# Side-chain choices in a nanobody against ribosomal protein uL23

The starting design is a nanobody modelled against a largely hydrophobic patch on bacterial uL23, a protein of the large ribosomal subunit.

Target sequence: MKKTVFEIIRRPIVTEKSNYLSSYHNQYVFEVDKRATKTAIREAIETIFDVKVDRVNTMLVPAKQSRNLRNRQMRTRSSAYKKAIVTLAEGERIPIFEGVE

Starting nanobody: EVQLVESGGGLVQPGGSLTLSCAASGSVSSIRDMAWYRQAPGKKRELVAGIFRYNIPLYADSVKGRFTISRDNAKNSVYLQMNSLRAEDTAVYYCAVKLRSDPNKIHWGQGTLVTVSS

Here is the predicted structure of the unmutated complex.
């Protein structure tokens, strides 16, 4: 059961909402492998960024569907993915994933 | 103190390739993470790719599969290989580093312009 850390953490999610989380709650948001456990995610983050993780919360973001008003058809806009909200221990930061002001 | 110098930007046609380079000098022994950002006119600066501990790369979704970040620790340099370039990749590209000695700050380069147009 070998998992490489980049197979677990797929990309950072950097949005206005995630910038708020990093600025006020010391939380960072990532897209992760759908099969990753909270423990695997913690270990990956601690390994990659050399930080201590306090908590990991995960959620499945469902596939989006939208009505194409021009064509009057339903279509799937995006596939479902797993999102992780990683809370770092006090004093820990990952500045590269914080928003630019 | 660390200084960053980007190079390799220029004009290229859609579908083309460019390699960006960034050389760090000064107090380079404390460099831990290196990254590339970009800023298109009228848009906020966004992360393109980062390279982290154990040379682990992370990419923005918009460039994954087309761009490759790498680093040469002996030369204190980070590279961005950009393939299959598109007009929406047009931006000023910035090199960035995080120092172990100042974990709450990003150090920025001056930027290099990449223009993708027919």
């Amino acid at each position: 059961m070998k998992k490489t850390v980049f197979e677990i953490i797929r990309r950072p999610i950097v949005t206005e909402k995630s910038n708020y989380l990093s600025s006020y709650h010391n939380q960072y948001v990532f897209e992760v492998d759908k099969r990753a456990t909270k423990t695997a995610i913690r270990e990956a983050i601690e390994t990659i960024f050399d930080v201590k993780v306090d908590r990991v919360n995960t959620m499945l973001v469902p596939a989006k569907q939208s009505r194409n008003l021009r064509n009057r058809q339903m279509r799937t806009r995006s596939s479902a993915y797993k999102k992780a909200i990683v809370t770092l221990a006090e004093g820990e930061r990952i500045p590269i994933f914080e928003g630019v002001e | 103190e660390v200084q960053l110098v980007e190079s390799g930007g220029g004009l290229v046609q859609p579908g083309g390739s460019l390699t960006l380079s960034c050389a760090a000098s000064g107090s380079v022994s404390s460099i831990r993470d290196m990254a590339w950002y970009r800023q298109a006119p009228g848009k906020k600066r966004e992360l393109v790719a980062g390279i982290f501990r154990y040379n682990i790369p992370l990419y923005a979704d918009s460039v994954k599969g087309r761009f490759t970040i790498s680093r040469d620790n002996a030369k204190n340099s980070v590279y961005l290989q950009m393939n299959s370039l598109r007009a929406e990749d047009t931006a000023v590209y910035y090199c960035a580093v995080k120092l172990r000695s100042d974990p709450n700050k990003i150090h920025w380069g001056q930027g290099t312009l990449v223009t993708v147009s027919s």

Numbering runs sequentially along each chain, without an antibody scheme. The nanobody's second binding loop, CDR2, covers target Ile48, Phe49 and Phe97. CDR1 reaches target Asp50 and Ile96, CDR3 lies along target Arg93, Pro95 and Ile96, and framework residues add further contacts. All structures and binding outcomes here are computational estimates, and none has been measured.

## 1. Leucine in place of Asn104

Asn104, in CDR3, rests against target Arg93. Replacing it with leucine is predicted to be deleterious, so the starting design stays. The mutant cannot be placed reliably on the target, but a nonpolar side chain may be a poor neighbour for the charged arginine.

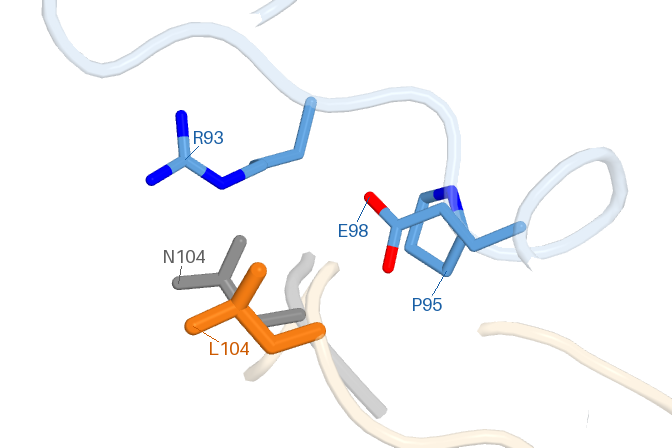
Leucine (orange) in place of Asn104 (gray), overlaid on the earlier design's pose, with target Arg93, Pro95 and Glu98 (blue). Throughout, dashed lines are the polar contacts of just the one model drawn; the text follows the consensus of the predictions, so the two can differ.

## 2. Tyrosine in place of Phe52

Phe52 of CDR2 sits among target Ile48, Phe49, Ile96 and Phe97, and tyrosine adds a hydroxyl to its ring. The predicted effect is negative, and phenylalanine is kept. The new contacts are uncertain, though burying a hydroxyl among hydrophobic groups is plausibly costly.

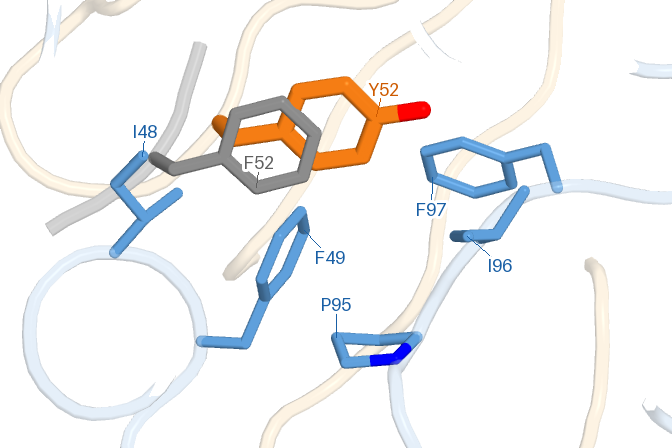
Tyrosine in place of Phe52, with target Ile48, Phe49, Ile96 and Phe97.

## 3. Methionine in place of Ile106

In CDR3, branched Ile106 lies against target Pro95 and Ile96. Flexible methionine is predicted to be neutral here and is not adopted. It touches the same residues, which suggests that this contact does not demand isoleucine's exact shape.

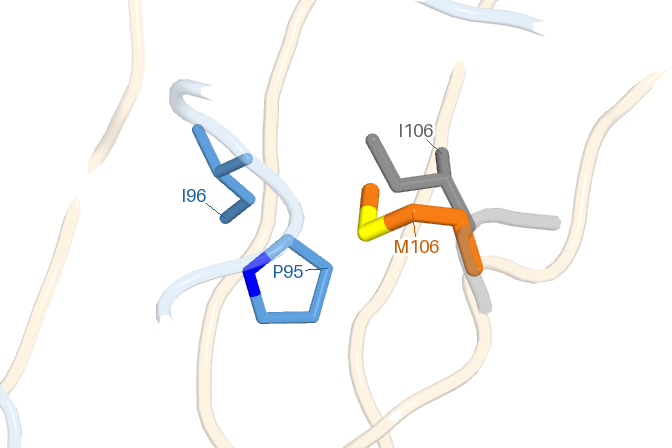
Methionine in place of Ile106, with target Pro95 and Ile96.

## 4. Leucine in place of Asp33, proline in place of Ile56

This mutant puts leucine at CDR1's Asp33, which touches target Ile96, and proline at CDR2's Ile56, which touches target Val5 and Ile48. The result is a large predicted loss, and neither mutation is kept. No dependable binding geometry emerges. Proline may distort CDR2 by restricting its backbone, but the effects of the two mutations cannot be separated.

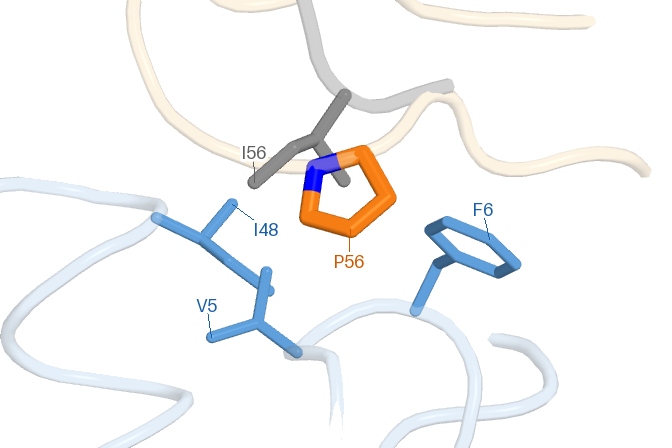
Proline in place of Ile56, overlaid on the earlier design's pose, with target Val5, Phe6 and Ile48.

## 5. Serine in place of Asn104

The binder's Asn104, beside target Arg93, now becomes a small, polar serine. This is expected to hurt, and asparagine stays. The model leaves the mutant's position unresolved. Since serine and leucine both fall short, asparagine's combination of reach and polarity may be what matters.

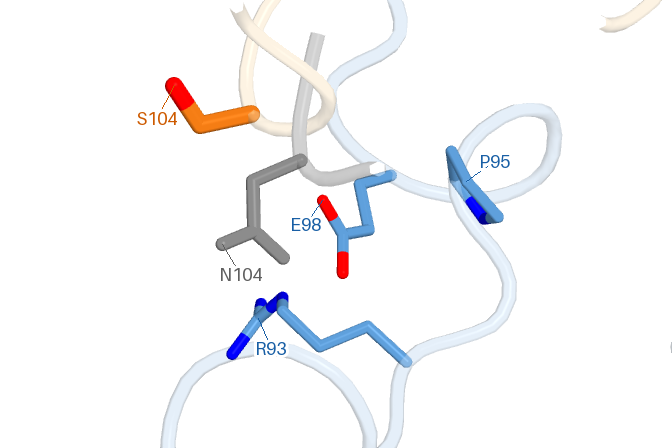
Serine in place of Asn104, with target Arg93, Pro95 and Glu98.

## 6. Glutamine in place of Arg32

Arg32 of CDR1 hydrogen-bonds to the backbone of target Phe49 and forms a salt bridge with target Asp50. With uncharged glutamine there, the modelled interface improves greatly, and this mutant becomes the best design so far.

Gln32 only grazes those target residues, so the contacts do not explain the gain. A salt bridge in a model is no guarantee that a residue is the best choice for its position.

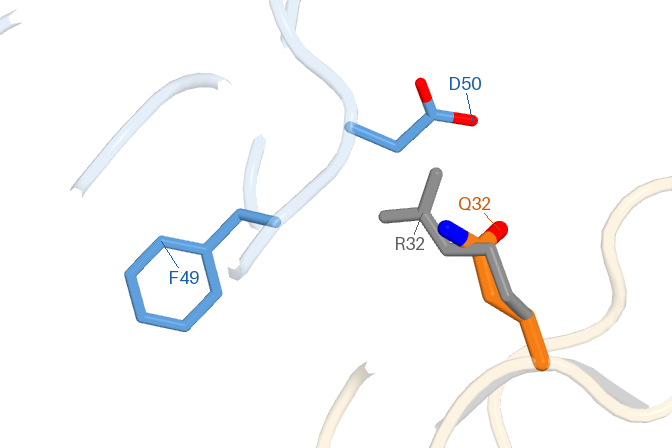
Glutamine in place of Arg32, with target Phe49 and Asp50.

## 7. Lysine in place of Gln32

Lysine returns a positive charge to the spot where the binder's Gln32 brushes target Phe49 and Asp50. The predicted effect is strongly negative, and glutamine is retained. Lys32 hydrogen-bonds to the backbone of target Phe49 and leans on Asp50, while binder Leu58 loses contact with target Ile9. That distant loss may reflect a shift in how the nanobody sits.

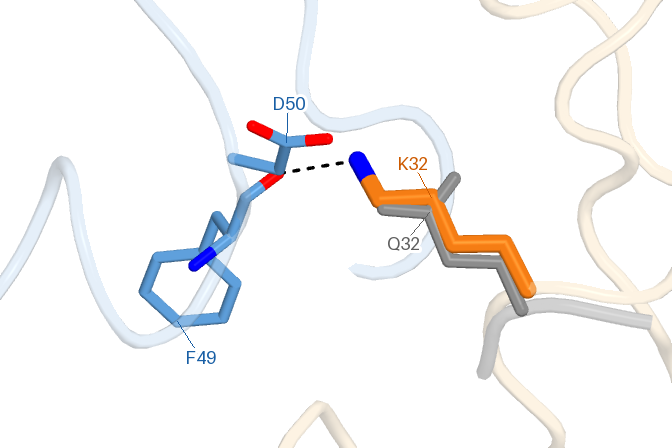
Lysine in place of Gln32, with target Phe49 and Asp50.

## 8. Lysine in place of Arg53

Arg53 of CDR2 lies against target Ile48 and forms a salt bridge with target Asp50. It also hydrogen-bonds to the target backbone at Thr47 and, through its own backbone, at Ile48. Lysine, with the same charge, is predicted to be highly deleterious and is not kept. The mutant has no trustworthy pose, so it is only an inference that this design relies on arginine's broader hydrogen-bonding group.

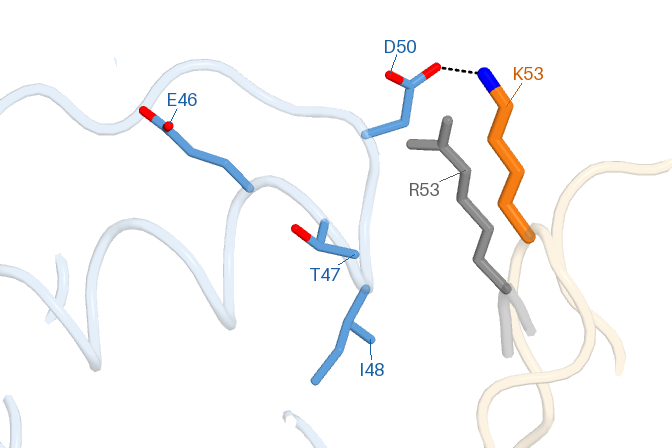
Lysine in place of Arg53, with target Thr47, Ile48 and Asp50.

## 9. Phenylalanine in place of Ile56, valine in place of Lys98

Phenylalanine replaces CDR2's Ile56, which now touches target Phe6 and Ile48, and valine replaces CDR3's Lys98, which touches target Pro95. Together they give a predicted gain, and both join Gln32 in the best design so far.

Phe56 keeps the same partners, and Val98 meets target Ile96 as well as Pro95, although binder Asp61 loses a salt bridge to target Arg11. Better hydrophobic packing is a likely reason, but neither mutation can be credited alone.

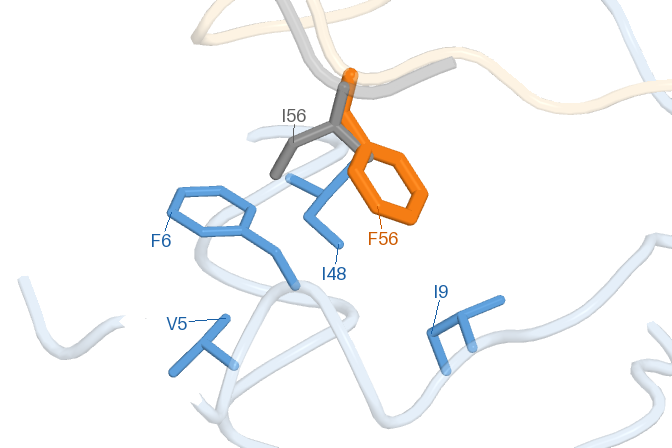
Phenylalanine in place of Ile56, with target Val5, Phe6, Ile9 and Ile48.

## 10. Leucine in place of Phe52

Leucine removes the ring of binder Phe52 from among target Ile48, Phe49, Ile96 and Phe97. The modelled interface deteriorates sharply, so phenylalanine remains. How the mutant would sit is unclear, but a smaller hydrophobic side chain probably leaves this site underfilled.

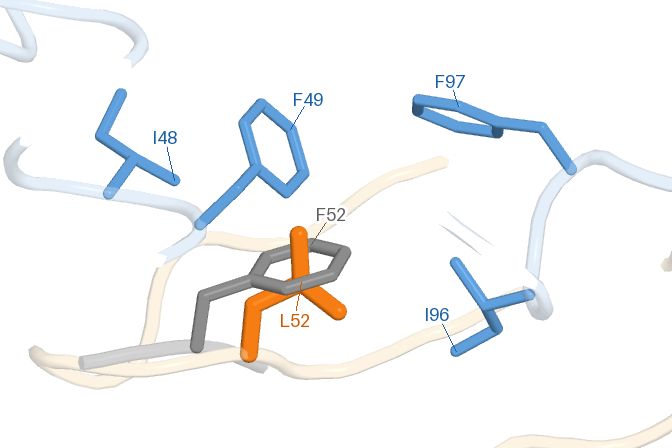
Leucine in place of Phe52, with target Ile48, Phe49, Ile96 and Phe97.

## 11. Leucine in place of Phe56

The binder's Phe56 rests on target Phe6 and Ile48. Exchanging it for leucine brings a large predicted loss, and the ring stays. Leu56 reaches the same partners, but binder Arg53 loses its backbone hydrogen bond with target Ile48 and its packing against Asp50. Binder Lys64 also loses a hydrogen bond to the backbone of target Arg10. The ring may help seat the surrounding interface.

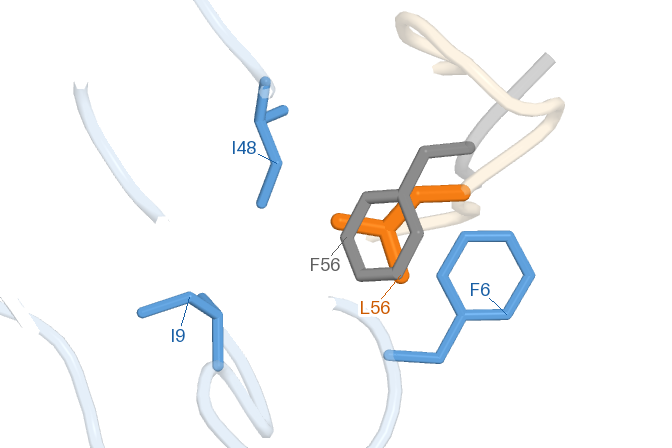
Leucine in place of Phe56, with target Phe6, Ile9 and Ile48.

## 12. Lysine in place of Gln32, alongside Phe56 and Val98

The binder's Gln32, now just skimming target Phe49, again becomes lysine. The mutation is predicted to be beneficial and enters the best design so far.

Lys32 hydrogen-bonds to the backbone of target Phe49, as it does in mutant 7, so that bond alone cannot explain the reversal. This time binder Leu58 keeps its contact with target Ile9. Perhaps the design carrying Phe56 and Val98 can form the bond without sacrificing packing elsewhere.

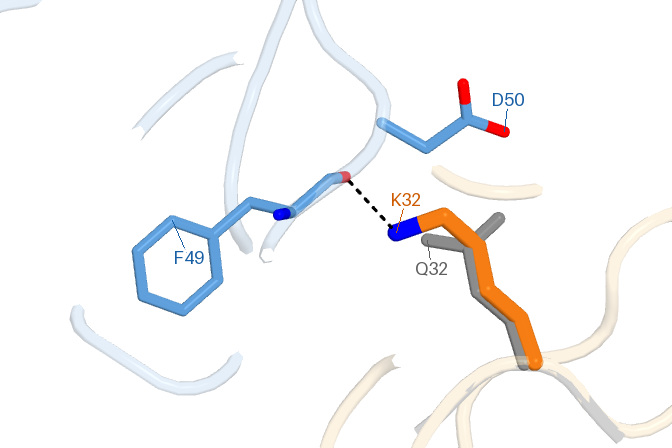
Lysine in place of Gln32, with target Phe49 and Asp50.

## 13. Lysine in place of Arg53, alongside Lys32, Phe56 and Val98

Binder Arg53 still bonds to the target backbone at Thr47 and Ile48 and pairs with target Asp50. Lysine is predicted to be neutral in this setting, and arginine is retained. Lys53 keeps the backbone bond and packing with Ile48 but gives up the links to Thr47 and Asp50. Those links appear dispensable here, and the contacts do not explain the contrast with mutant 8.

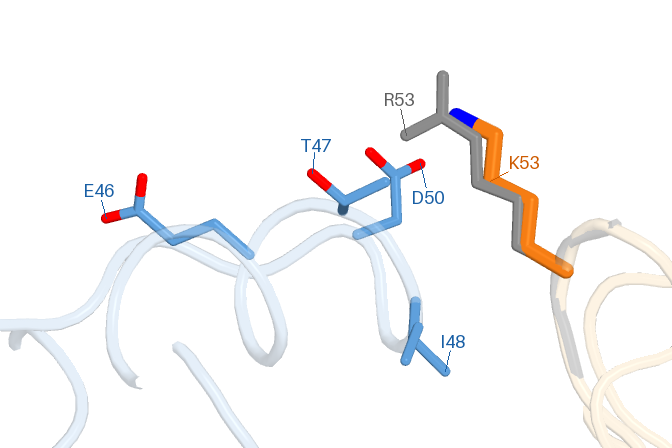
Lysine in place of Arg53, with target Thr47, Ile48 and Asp50.

## 14. Isoleucine in place of Leu58

Leu58 of CDR2 spans target Ile9, Pro12, Phe49 and Phe97. Its isomer isoleucine is expected to hurt and is not carried forward. Ile58 holds only Pro12 and Phe97, and binder Lys64 loses its bond to the backbone of target Arg10. Branching closer to the backbone probably fits this surface less well.

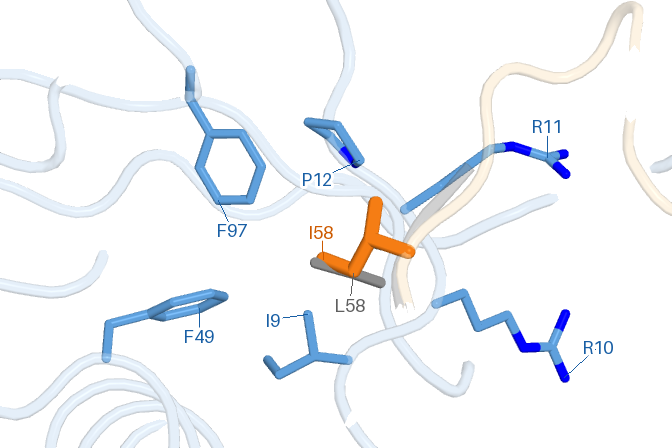
Isoleucine in place of Leu58, with target Ile9, Arg10, Pro12, Phe49 and Phe97.

## 15. Methionine in place of Phe52, threonine in place of Tyr54

Within CDR2, methionine replaces Phe52 amid target Ile48, Phe49, Ile96 and Phe97, while threonine replaces Tyr54 against target Phe6 and Thr47. The predicted effect is strongly negative, and both mutations are dropped.

Met52 misses target Phe97. Thr54 touches target Phe6 and Ile48 and hydrogen-bonds to the latter's backbone. Binder Ala35 and Leu47 lose target Ile96, and binder Arg53 loses its bond to target Thr47. Removing the rings may loosen the whole patch, though each mutation's share is unknown.

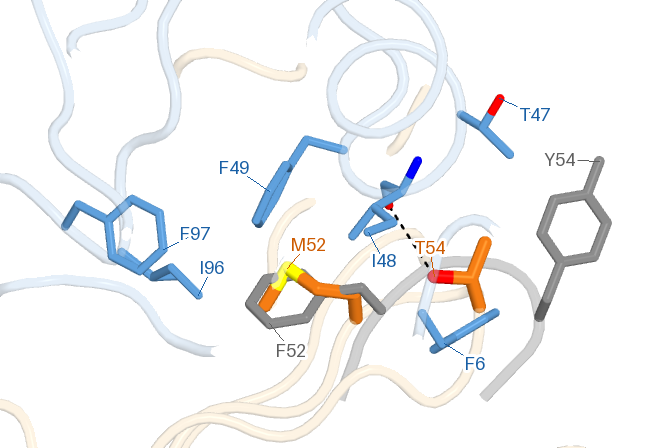
Methionine in place of Phe52 and threonine in place of Tyr54, with target Phe6, Thr47, Ile48, Phe49, Ile96 and Phe97.

## 16. Glutamine in place of Ile106

Polar glutamine replaces binder Ile106 against target Pro95 and Ile96. The modelled interface is about as good as before, so isoleucine stays. Gln106 keeps both contacts and hydrogen-bonds to the backbone of Pro95. Elsewhere, binder Lys44 gains a salt bridge with target Glu16, while binder Tyr37 loses target Val100. These changes may roughly cancel.

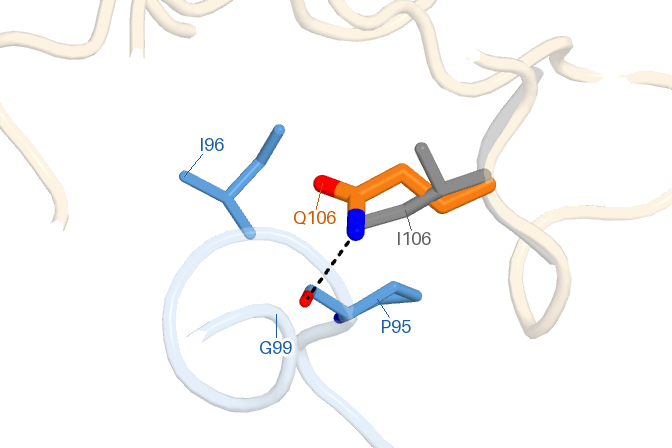
Glutamine in place of Ile106, with target Pro95, Ile96 and Gly99.

## 17. Isoleucine in place of Leu58, valine in place of Ile106

Isoleucine replaces binder Leu58 against target Ile9, Pro12, Phe49 and Phe97, and valine replaces binder Ile106 against target Pro95 and Ile96. The pair gives a predicted loss and is set aside.

Ile58 again misses target Ile9 and Phe49, and Val106 reaches only Pro95. Binder Phe52 loses target Ile48, and binder Lys64 loses its bond to target Arg10. Given mutant 14, Ile58 could account for the outcome, leaving valine's effect uncertain.

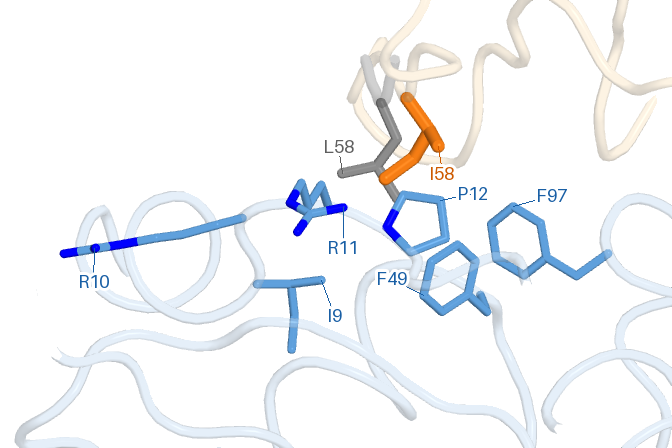
Isoleucine in place of Leu58, with target Ile9, Arg10, Pro12, Phe49 and Phe97.

## What the predictions favor against uL23

The best design overall is mutant 12, which carries Lys32, Phe56 and Val98. Its interface is modelled with confidence and represents a large predicted gain over the start.

Final nanobody: EVQLVESGGGLVQPGGSLTLSCAASGSVSSIKDMAWYRQAPGKKRELVAGIFRYNFPLYADSVKGRFTISRDNAKNSVYLQMNSLRAEDTAVYYCAVVLRSDPNKIHWGQGTLVTVSS

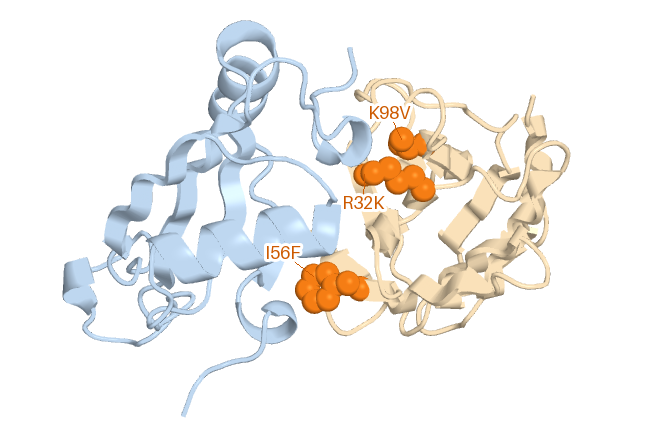
The final complex, with the target pale blue, the binder pale orange and the side chains that differ from the start as orange spheres.

The predictions favor a closely fitted hydrophobic CDR2. That means phenylalanine at binder position 52 among target Ile48, Phe49, Ile96 and Phe97, phenylalanine at 56 against target Phe6 and Ile48, and leucine at 58 reaching target Ile9, Pro12, Phe49 and Phe97. Binder Ala35, Tyr37, Leu47 and Val98 surround target Ile96 in the model, though none is tested alone.

Around this core, the predictions prefer asparagine at binder position 104, while 106 accepts isoleucine, methionine or glutamine. Binder positions 32 and 53, near target Asp50, depend on context. Lysine at 32 is favored over glutamine only with Phe56 and Val98 present, and arginine is the safer choice at 53.

The changes to avoid, on these predictions, are removing the rings at binder positions 52 and 56, adding a hydroxyl at 52, moving the branch at 58, and putting leucine or serine at 104. A new hydrogen bond or salt bridge is best judged together with the packing that remains around it.